Side-chain changes in a minibinder against an S23 ribosomal protein

The target, an S23 ribosomal protein from Bacteroidota: MDAMEYKYSFEKLEVWNDARNLVKMIYLQTDNFPEKERFGLSSQMQRAAVSIVSNIAEGVSRSSVKEKIRFVELAYGSLMELYCQLYVSVDLDYLTPDTFTLIKAEIDKIANKANALKRSFIKQLNDSTIKQLNRYNALRN

The starting binder, 66 residues long: SRLAAVQNVNRRVFGMEDSMISSEEFRRAMDLLEEAIDAAMGGASDEVFDDAVRKANDYLDELASR

Backbone model:
């Protein structure tokens, strides 16, 4: 057990750490893309990958549960943008189909965990409202 | 009763399938639900409360009709 350092709440999330790994994979692969893509597809894919990590961290750090949901959705949008760019990368022969399959497996894990995180926040909103209404009802009786 | 009306709106908002509505539509539905809750708990007039519930149910009806 590593008790030596404080960690912010998002650092403990599997989805955040999986997204960090995805960023590393994207940078490693896009470094092999042709120089003409340096400020094109390579840059766009790198930006999309970093946006996933950043939006998850920002969402979890917000106090409003509705804001948490919004940032998870933004992260999911960036994940889908990157997924489309991977297809383009294979179409242009910048990635092999085998490499695409490995990266897709990481994307699928992140998508599933992001959806699960979103559902947990939606449940928090519902539970909070139900508790509020139950308290109101108890005070009237 | 006010409580029953708000509970019904709550069940409708959280009973919607994710695949059937956009994130923007869910956010709008949540905002309307919050307005109805605030009216009920804040002691708003019957006219103000009924209007808040009606707006929420009208929007939810619109979403369900497509």
């Amino acid at each position: 057990m590593d008790a030596m350092e404080y960690k912010y709440s998002f650092e403990k999330l599997e989805v955040w750490n999986d997204a960090r790994n995805l960023v590393k994979m994207i940078y490693l692969q896009t470094d092999n893309f042709p120089e003409k893509e340096r400020f094109g597809l390579s840059s766009q894919m790198q930006r999309a990958a970093v946006s996933i990590v950043s939006n998850i961290a920002e969402g979890v750090s917000r106090s409003s549960v509705k804001e948490k949901i919004r940032f998870v959705e933004l992260a999911y949008g960036s994940l889908m943008e990157l997924y489309c760019q991977l297809y383009v990368s294979v179409d242009l022969d910048y990635l092999t189909p085998d490499t695409f399959t490995l990266i897709k497996a990481e994307i699928d894990k992140i998508a599933n965990k992001a959806n699960a995180l979103k559902r947990s926040f939606i449940k928090q909103l519902n539970d909070s409202t139900i508790k509020q209404l139950n308290r109101y009802n108890a005070l009237r009786n | 009763s006010r409580l029953a009306a708000v509970q019904n709106v709550n069940r409708r908002v959280f009973g919607m399938e994710d695949s059937m509505i956009s994130s923007e539509e869910f956010r709008r539905a949540m905002d309307l639900l919050e307005e109805a809750i605030d009216a009920a708990m804040g002691g708003a007039s019957d006219e103000v409360f009924d209007d808040a519930v009606r707006k929420a149910n009208d929007y939810l009806d619109e979403l369900a009709s497509r």

The site lay on two helical stretches of the target. One presented charged K66, R70 and E73 around I69. The other ran from R119 to N137 and mixed hydrophobic I122, L125, L133 and Y136 with polar N126, T129 and Q132. The binder's helix 1 followed this longer stretch, while its helix 2 reached both. Every statement about binding here was inferred from predicted structures, and neither structures nor outcomes were measured.

Each mutant was made from the best design so far, called the incumbent, and compared with it. All mutations were in the binder.

1. In the N10→S, I37→N mutant, predicted binding was far weaker than in the starting design. On helix 1, N10 had hydrogen-bonded to target N126 and rested against T129, while I37 on helix 2 had only grazed target T129 and Q132. The mutant could not be placed reliably on the target, and the loss could not be assigned to either mutation alone.

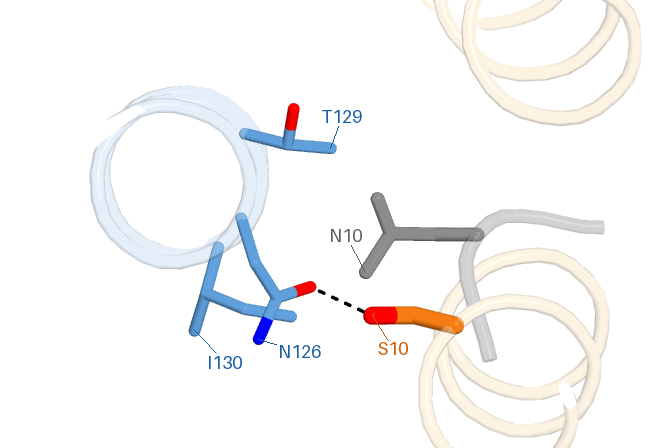
N10→S near target N126, T129 and I130, with the old side chain gray, the new one orange and target residues blue. Only one of the repeated predictions is pictured each time, with dashes for its possible hydrogen bonds; the description keeps to bonds found in a majority of the models.

2. Versus the incumbent, F14→L was predicted to bind far worse. The F14 ring, on helix 1, had lain across target I122, L125 and N126. No trustworthy pose emerged for the mutant, but leucine is also hydrophobic, so the size and flat face of the ring probably mattered.

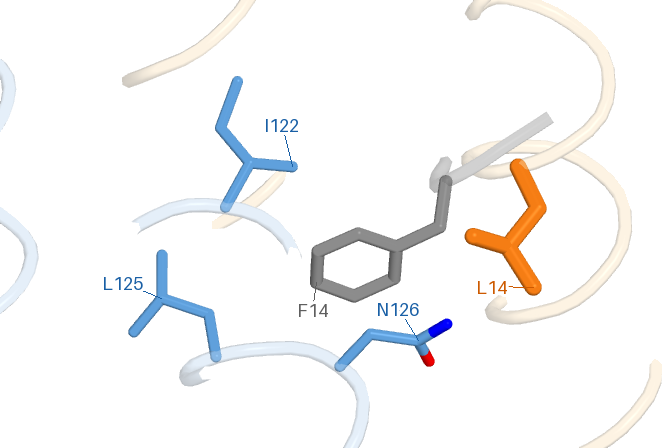
F14→L, laid onto the earlier design's pose, beside target I122, L125 and N126.

3. According to the structural model, R27→W greatly increased binding. On helix 2, arginine had held its positive charge close to target R70. Tryptophan instead packed against target K66, I69 and R70 and hydrogen-bonded to E73. It probably both relieved repulsion and suited the surface, since an indole can cover the hydrocarbon stems of charged residues while offering its NH to a carboxylate. Elsewhere, binder N10, S23 and F26 lost some packing, and the A40 backbone gained a hydrogen bond to target Y136. This mutant became the incumbent.

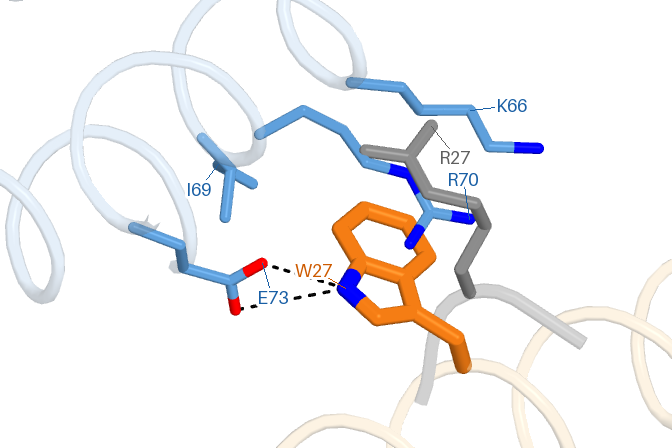
R27→W among target K66, I69, R70 and E73.

4. With W27→Y, the modelled association was far weaker than in the incumbent. Tyrosine hydrogen-bonded to the backbone of target K66 but reproduced neither tryptophan's packing nor its bond to E73. Binder M30 also lost contact with target L125. An aromatic ring alone was apparently not enough.

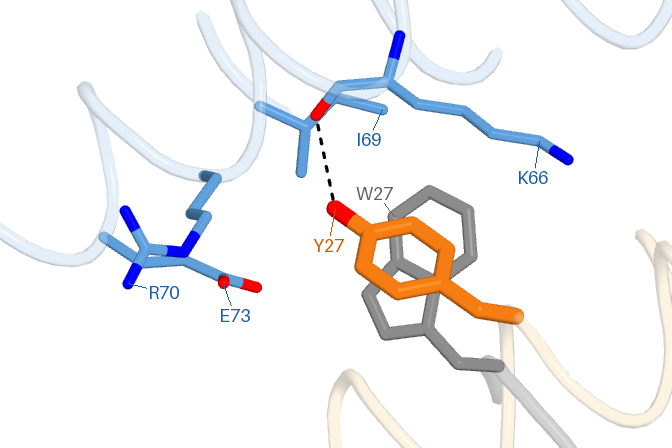
W27→Y with target K66, I69, R70 and E73.

5. The pair W27→H and M41→E was predicted to bind worse than the incumbent. Histidine kept the hydrogen bond to target E73 and the packing on I69 and R70, but no longer covered K66. Further along helix 2, E41 retained methionine's contacts with target Q132 and Y136 and added a hydrogen bond to Q132. New contacts elsewhere, including a salt bridge from binder D31 to target K66, did not make up the difference.

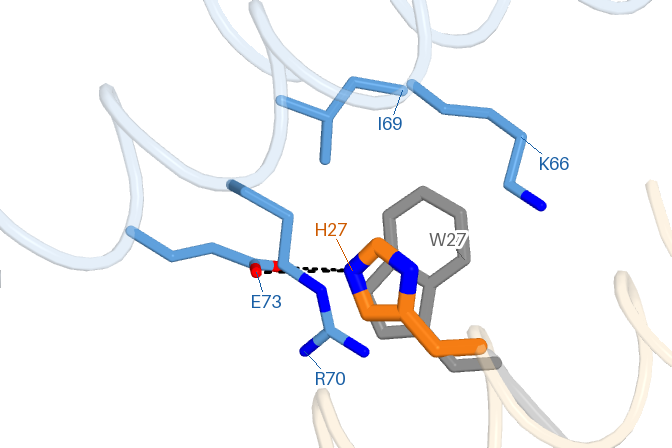
W27→H beside target K66, I69, R70 and E73.

6. In the model, F14→T with M41→L sharply decreased binding. Threonine still touched target I122 and N126 but lost L125, whereas L41 preserved the packing on target Q132 and Y136. The contacts pointed to the missing ring at position 14, although the two mutations were not separated.

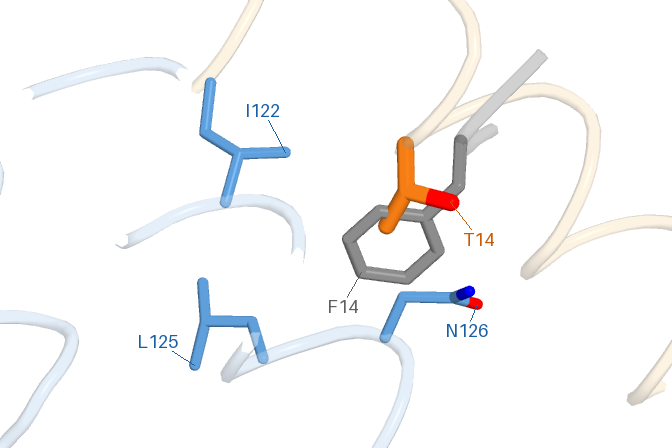
F14→T with target I122, L125 and N126.

7. In the single mutant W27→H, computed binding was weaker than in the incumbent. Histidine again bonded to target E73 and missed K66, suggesting that its smaller ring supplied tryptophan's polar function with less surface. Binder E24 and D31 gained salt bridges to target R70 and K66, respectively, without compensating. This mutation could therefore have accounted for the decline in mutant 5.

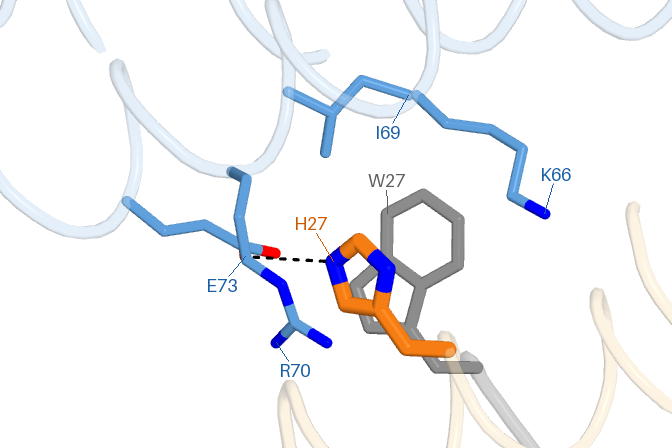
W27→H among target K66, I69, R70 and E73.

8. Versus the incumbent, A40→L was predicted to bind better. Alanine, on helix 2, had met target Y136 through a backbone hydrogen bond; leucine packed against that tyrosine instead. The longer aliphatic side chain probably buried aromatic surface that a methyl group could not reach. L40 was carried forward alongside W27.

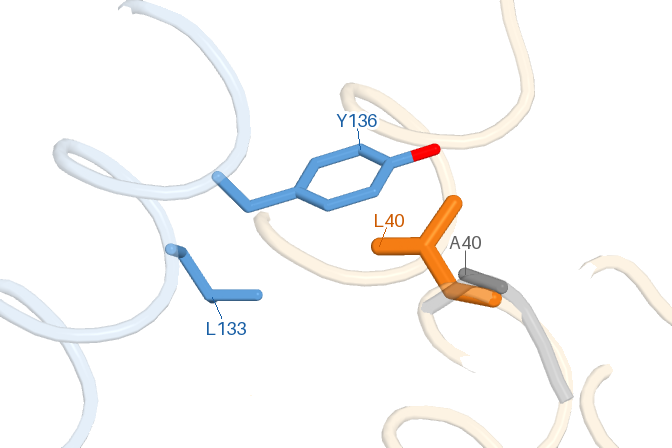
A40→L near target L133 and Y136.

9. According to the model, L3→F left binding essentially unaffected. Both side chains, near the start of helix 1, lay against target L133 and N137. The larger ring found no new partner, and an added hydrogen bond between the binder's L40 backbone and target Y136 brought no clear benefit. L3 stayed.

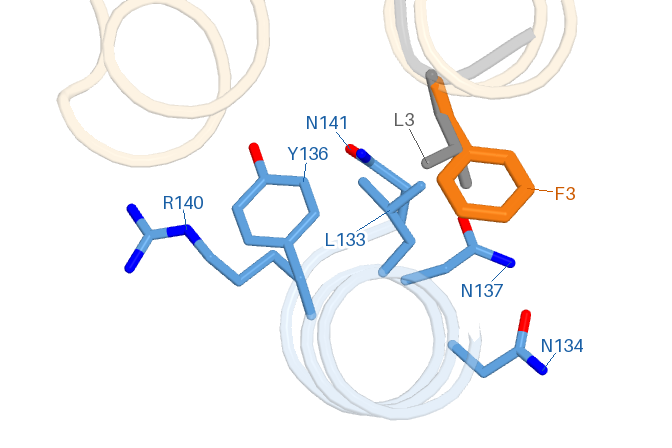
L3→F with target L133, N134, Y136, N137, R140 and N141.

10. In the F14→T, L40→W mutant, the predicted interaction was weaker than in the incumbent. T14 hydrogen-bonded to target N126 but again lost L125. W40 spread across target L133, Y136 and N137 and made a backbone hydrogen bond to Y136, while binder Q7 and I37 also gained contacts. These additions may have softened the loss of phenylalanine, but W40 was not tested alone.

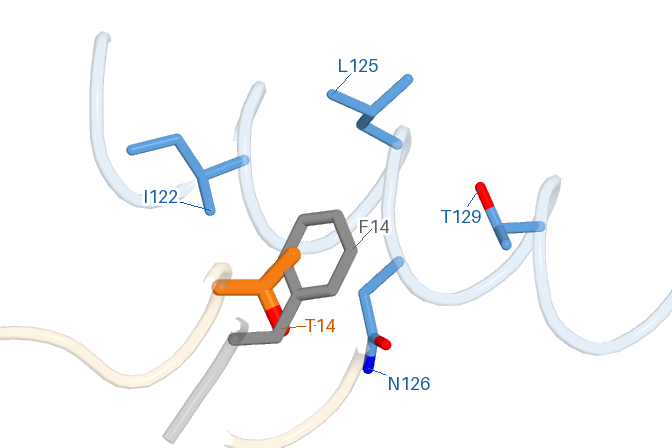
F14→T beside target I122, L125, N126 and T129.

11. Compared with the incumbent, F14→L with L40→H was expected to bind far worse. L14 touched only target N126, giving up hydrophobic I122 and L125. H40 stayed against target Y136 and added a backbone hydrogen bond to it. Given mutant 2, the change at position 14 was the likelier cause.

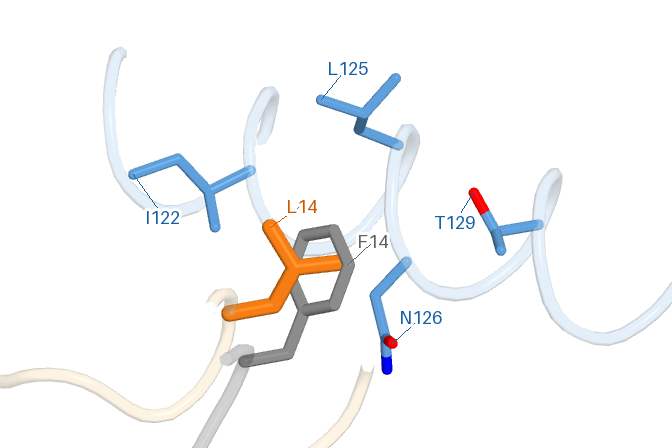
F14→L near target I122, L125, N126 and T129.

12. In the model, W27→H, now in a binder carrying L40, left binding about the same. Histidine kept target I69, R70 and the bond to E73 but lost packing on K66 and E73, while binder D31 formed a salt bridge with K66. Much the same contacts had accompanied a decline in mutant 7, so they did not explain the different outcome. W27 was retained.

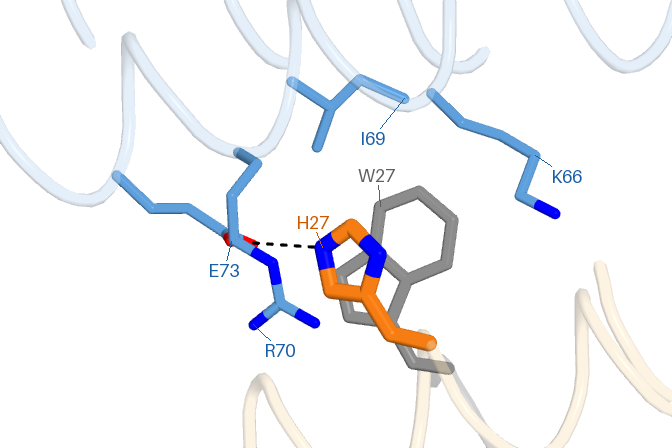
W27→H with target K66, I69, R70 and E73.

13. With N10→T and M30→L, computed binding was stronger than in the incumbent. T10 exchanged asparagine's hydrogen bond to target N126 for packing on T129. On helix 2, L30 kept methionine's contact with target L125 and also reached K66, spanning the two stretches of the site. Binder loop residue D18 gained a salt bridge to target R119. The branched side chains may have fitted more snugly, though neither could be credited separately. Both were carried forward.

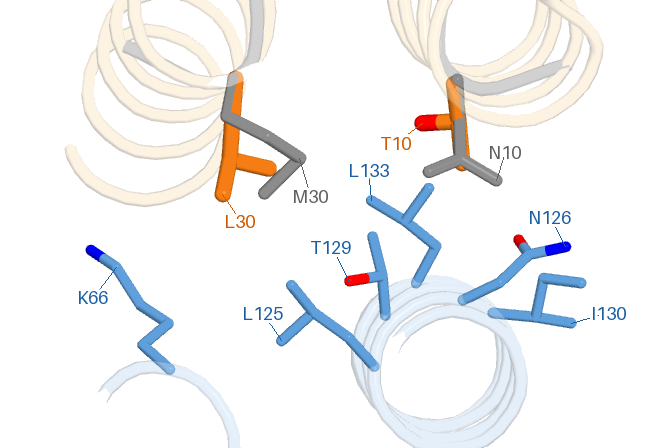
N10→T and M30→L with target K66, L125, N126, T129, I130 and L133.

14. L3→N was predicted to bind about as well as the incumbent. Asparagine still touched target N137 and replaced the packing on L133 with a hydrogen bond to its backbone. Binder Q7 and T10 gained contacts, while D18 lost its salt bridge. Position 3 seemed to accept polar as well as hydrophobic residues, and leucine remained.

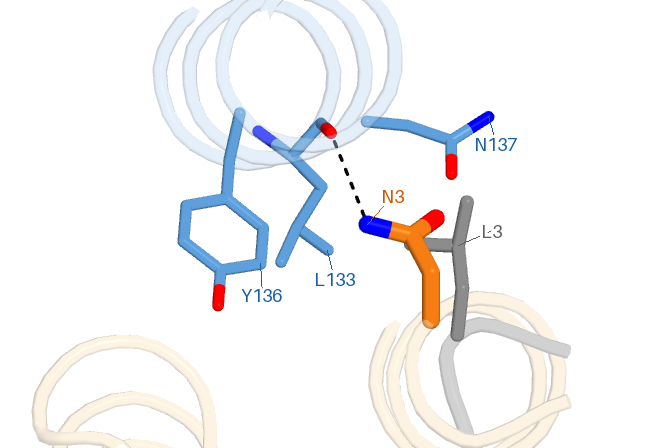
L3→N beside target L133, Y136 and N137.

15. According to the model, W27→Y with M41→L greatly decreased binding. This time tyrosine touched and hydrogen-bonded to target E73, yet it lost the packing on K66, I69 and R70. L41 kept target Q132 and Y136 but lost L133. Mutant 4 made tyrosine the main suspect, suggesting that a bond to E73 could not replace the ring's packing.

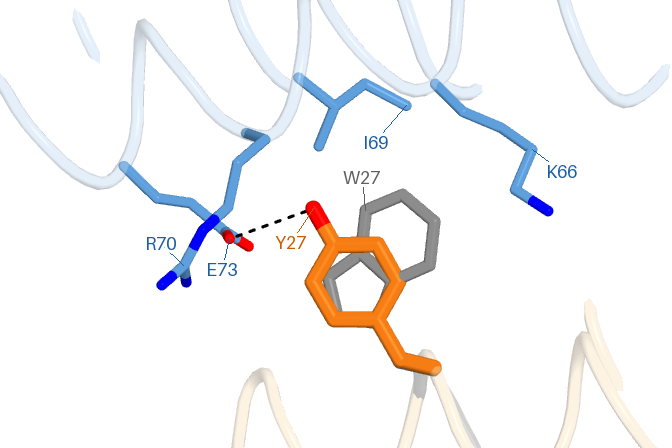
W27→Y among target K66, I69, R70 and E73.

16. In the E34→Q mutant, predicted binding was about as strong as in the incumbent. Glutamate, on helix 2, had formed a salt bridge with target K66, which the neutral amide merely brushed. The ion pair apparently contributed little, as is common where water competes for the charges. The mutation was not kept.

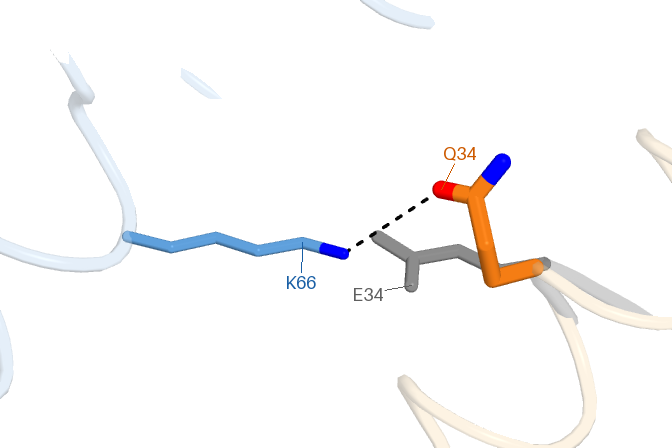
E34→Q near target K66.

17. Versus the incumbent, M41→E bound about equally well in the model. Glutamate lost target L133 but still packed on Q132 and Y136 and hydrogen-bonded to Q132. Binder I37 picked up the L133 contact, while D18 parted from target R119. Gains and losses may have cancelled, and M41 stayed.

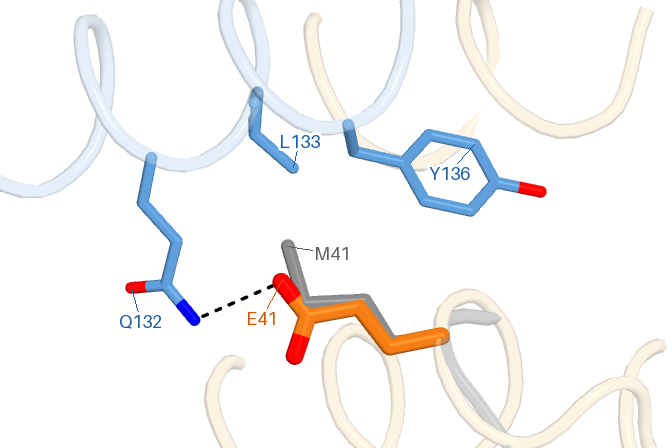
M41→E with target Q132, L133 and Y136.

18. W27→Y with A39→V sharply decreased modelled binding. Tyrosine retained only the packing on target R70, and binder D18 and L30 lost hold of target R119 and L125, respectively. Position 39, on helix 2, made no consistent target contact as either residue. Tyrosine was again the probable cause, although an indirect effect of valine could not be excluded.

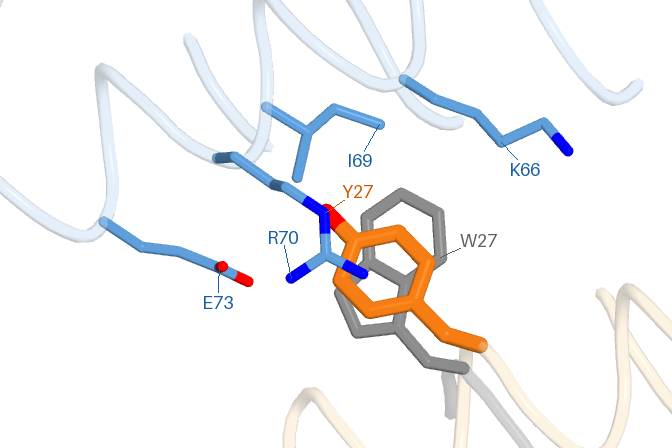
W27→Y beside target K66, I69, R70 and E73.

19. With E34→D, the computed interaction was about as strong as in the incumbent. The shorter acid still formed the salt bridge to target K66, while binder D18 lost its contacts with target R119. Together with mutant 16, this suggested that neither exact length nor charge was critical at position 34. The incumbent stood.

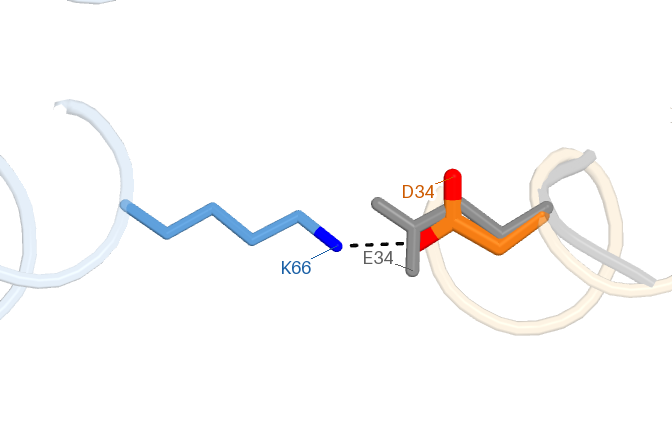
E34→D near target K66.

The best design overall was mutant 13, which carried N10→T, R27→W, M30→L and A40→L and was predicted to bind far better than the start. Its sequence: SRLAAVQNVTRRVFGMEDSMISSEEFWRALDLLEEAIDALMGGASDEVFDDAVRKANDYLDELASR

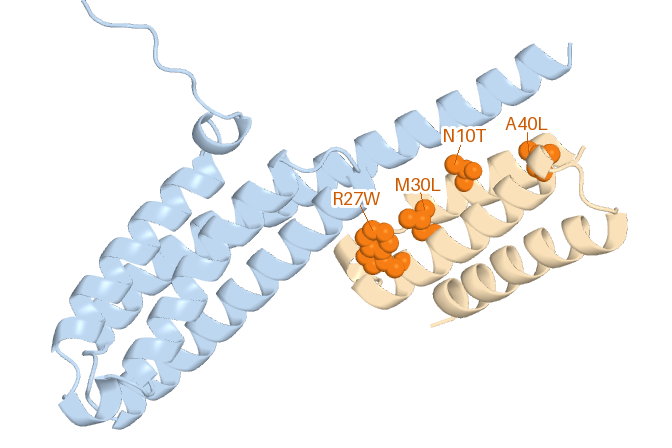
The whole final complex, with the target pale blue, the binder pale orange and side chains that differ from the start as orange spheres.

The predictions favored two aromatic anchors on the binder: phenylalanine at position 14, lying across target I122, L125 and N126, and tryptophan at 27, covering target K66, I69 and R70 while hydrogen-bonding to E73. They also favored leucine at 40 against target Y136 and, as a pair, threonine at 10 and leucine at 30. Binder positions 3, 34 and 41 tolerated the single substitutions tried, and the salt bridges from D18 and E34 appeared dispensable.

The choices to avoid, by these predictions, lay at the anchors. Every mutant with leucine or threonine at 14 fell behind. At 27, tyrosine fared poorly, as did arginine, which put a like charge beside target R70. Histidine was the nearest substitute there, but at best it only matched tryptophan.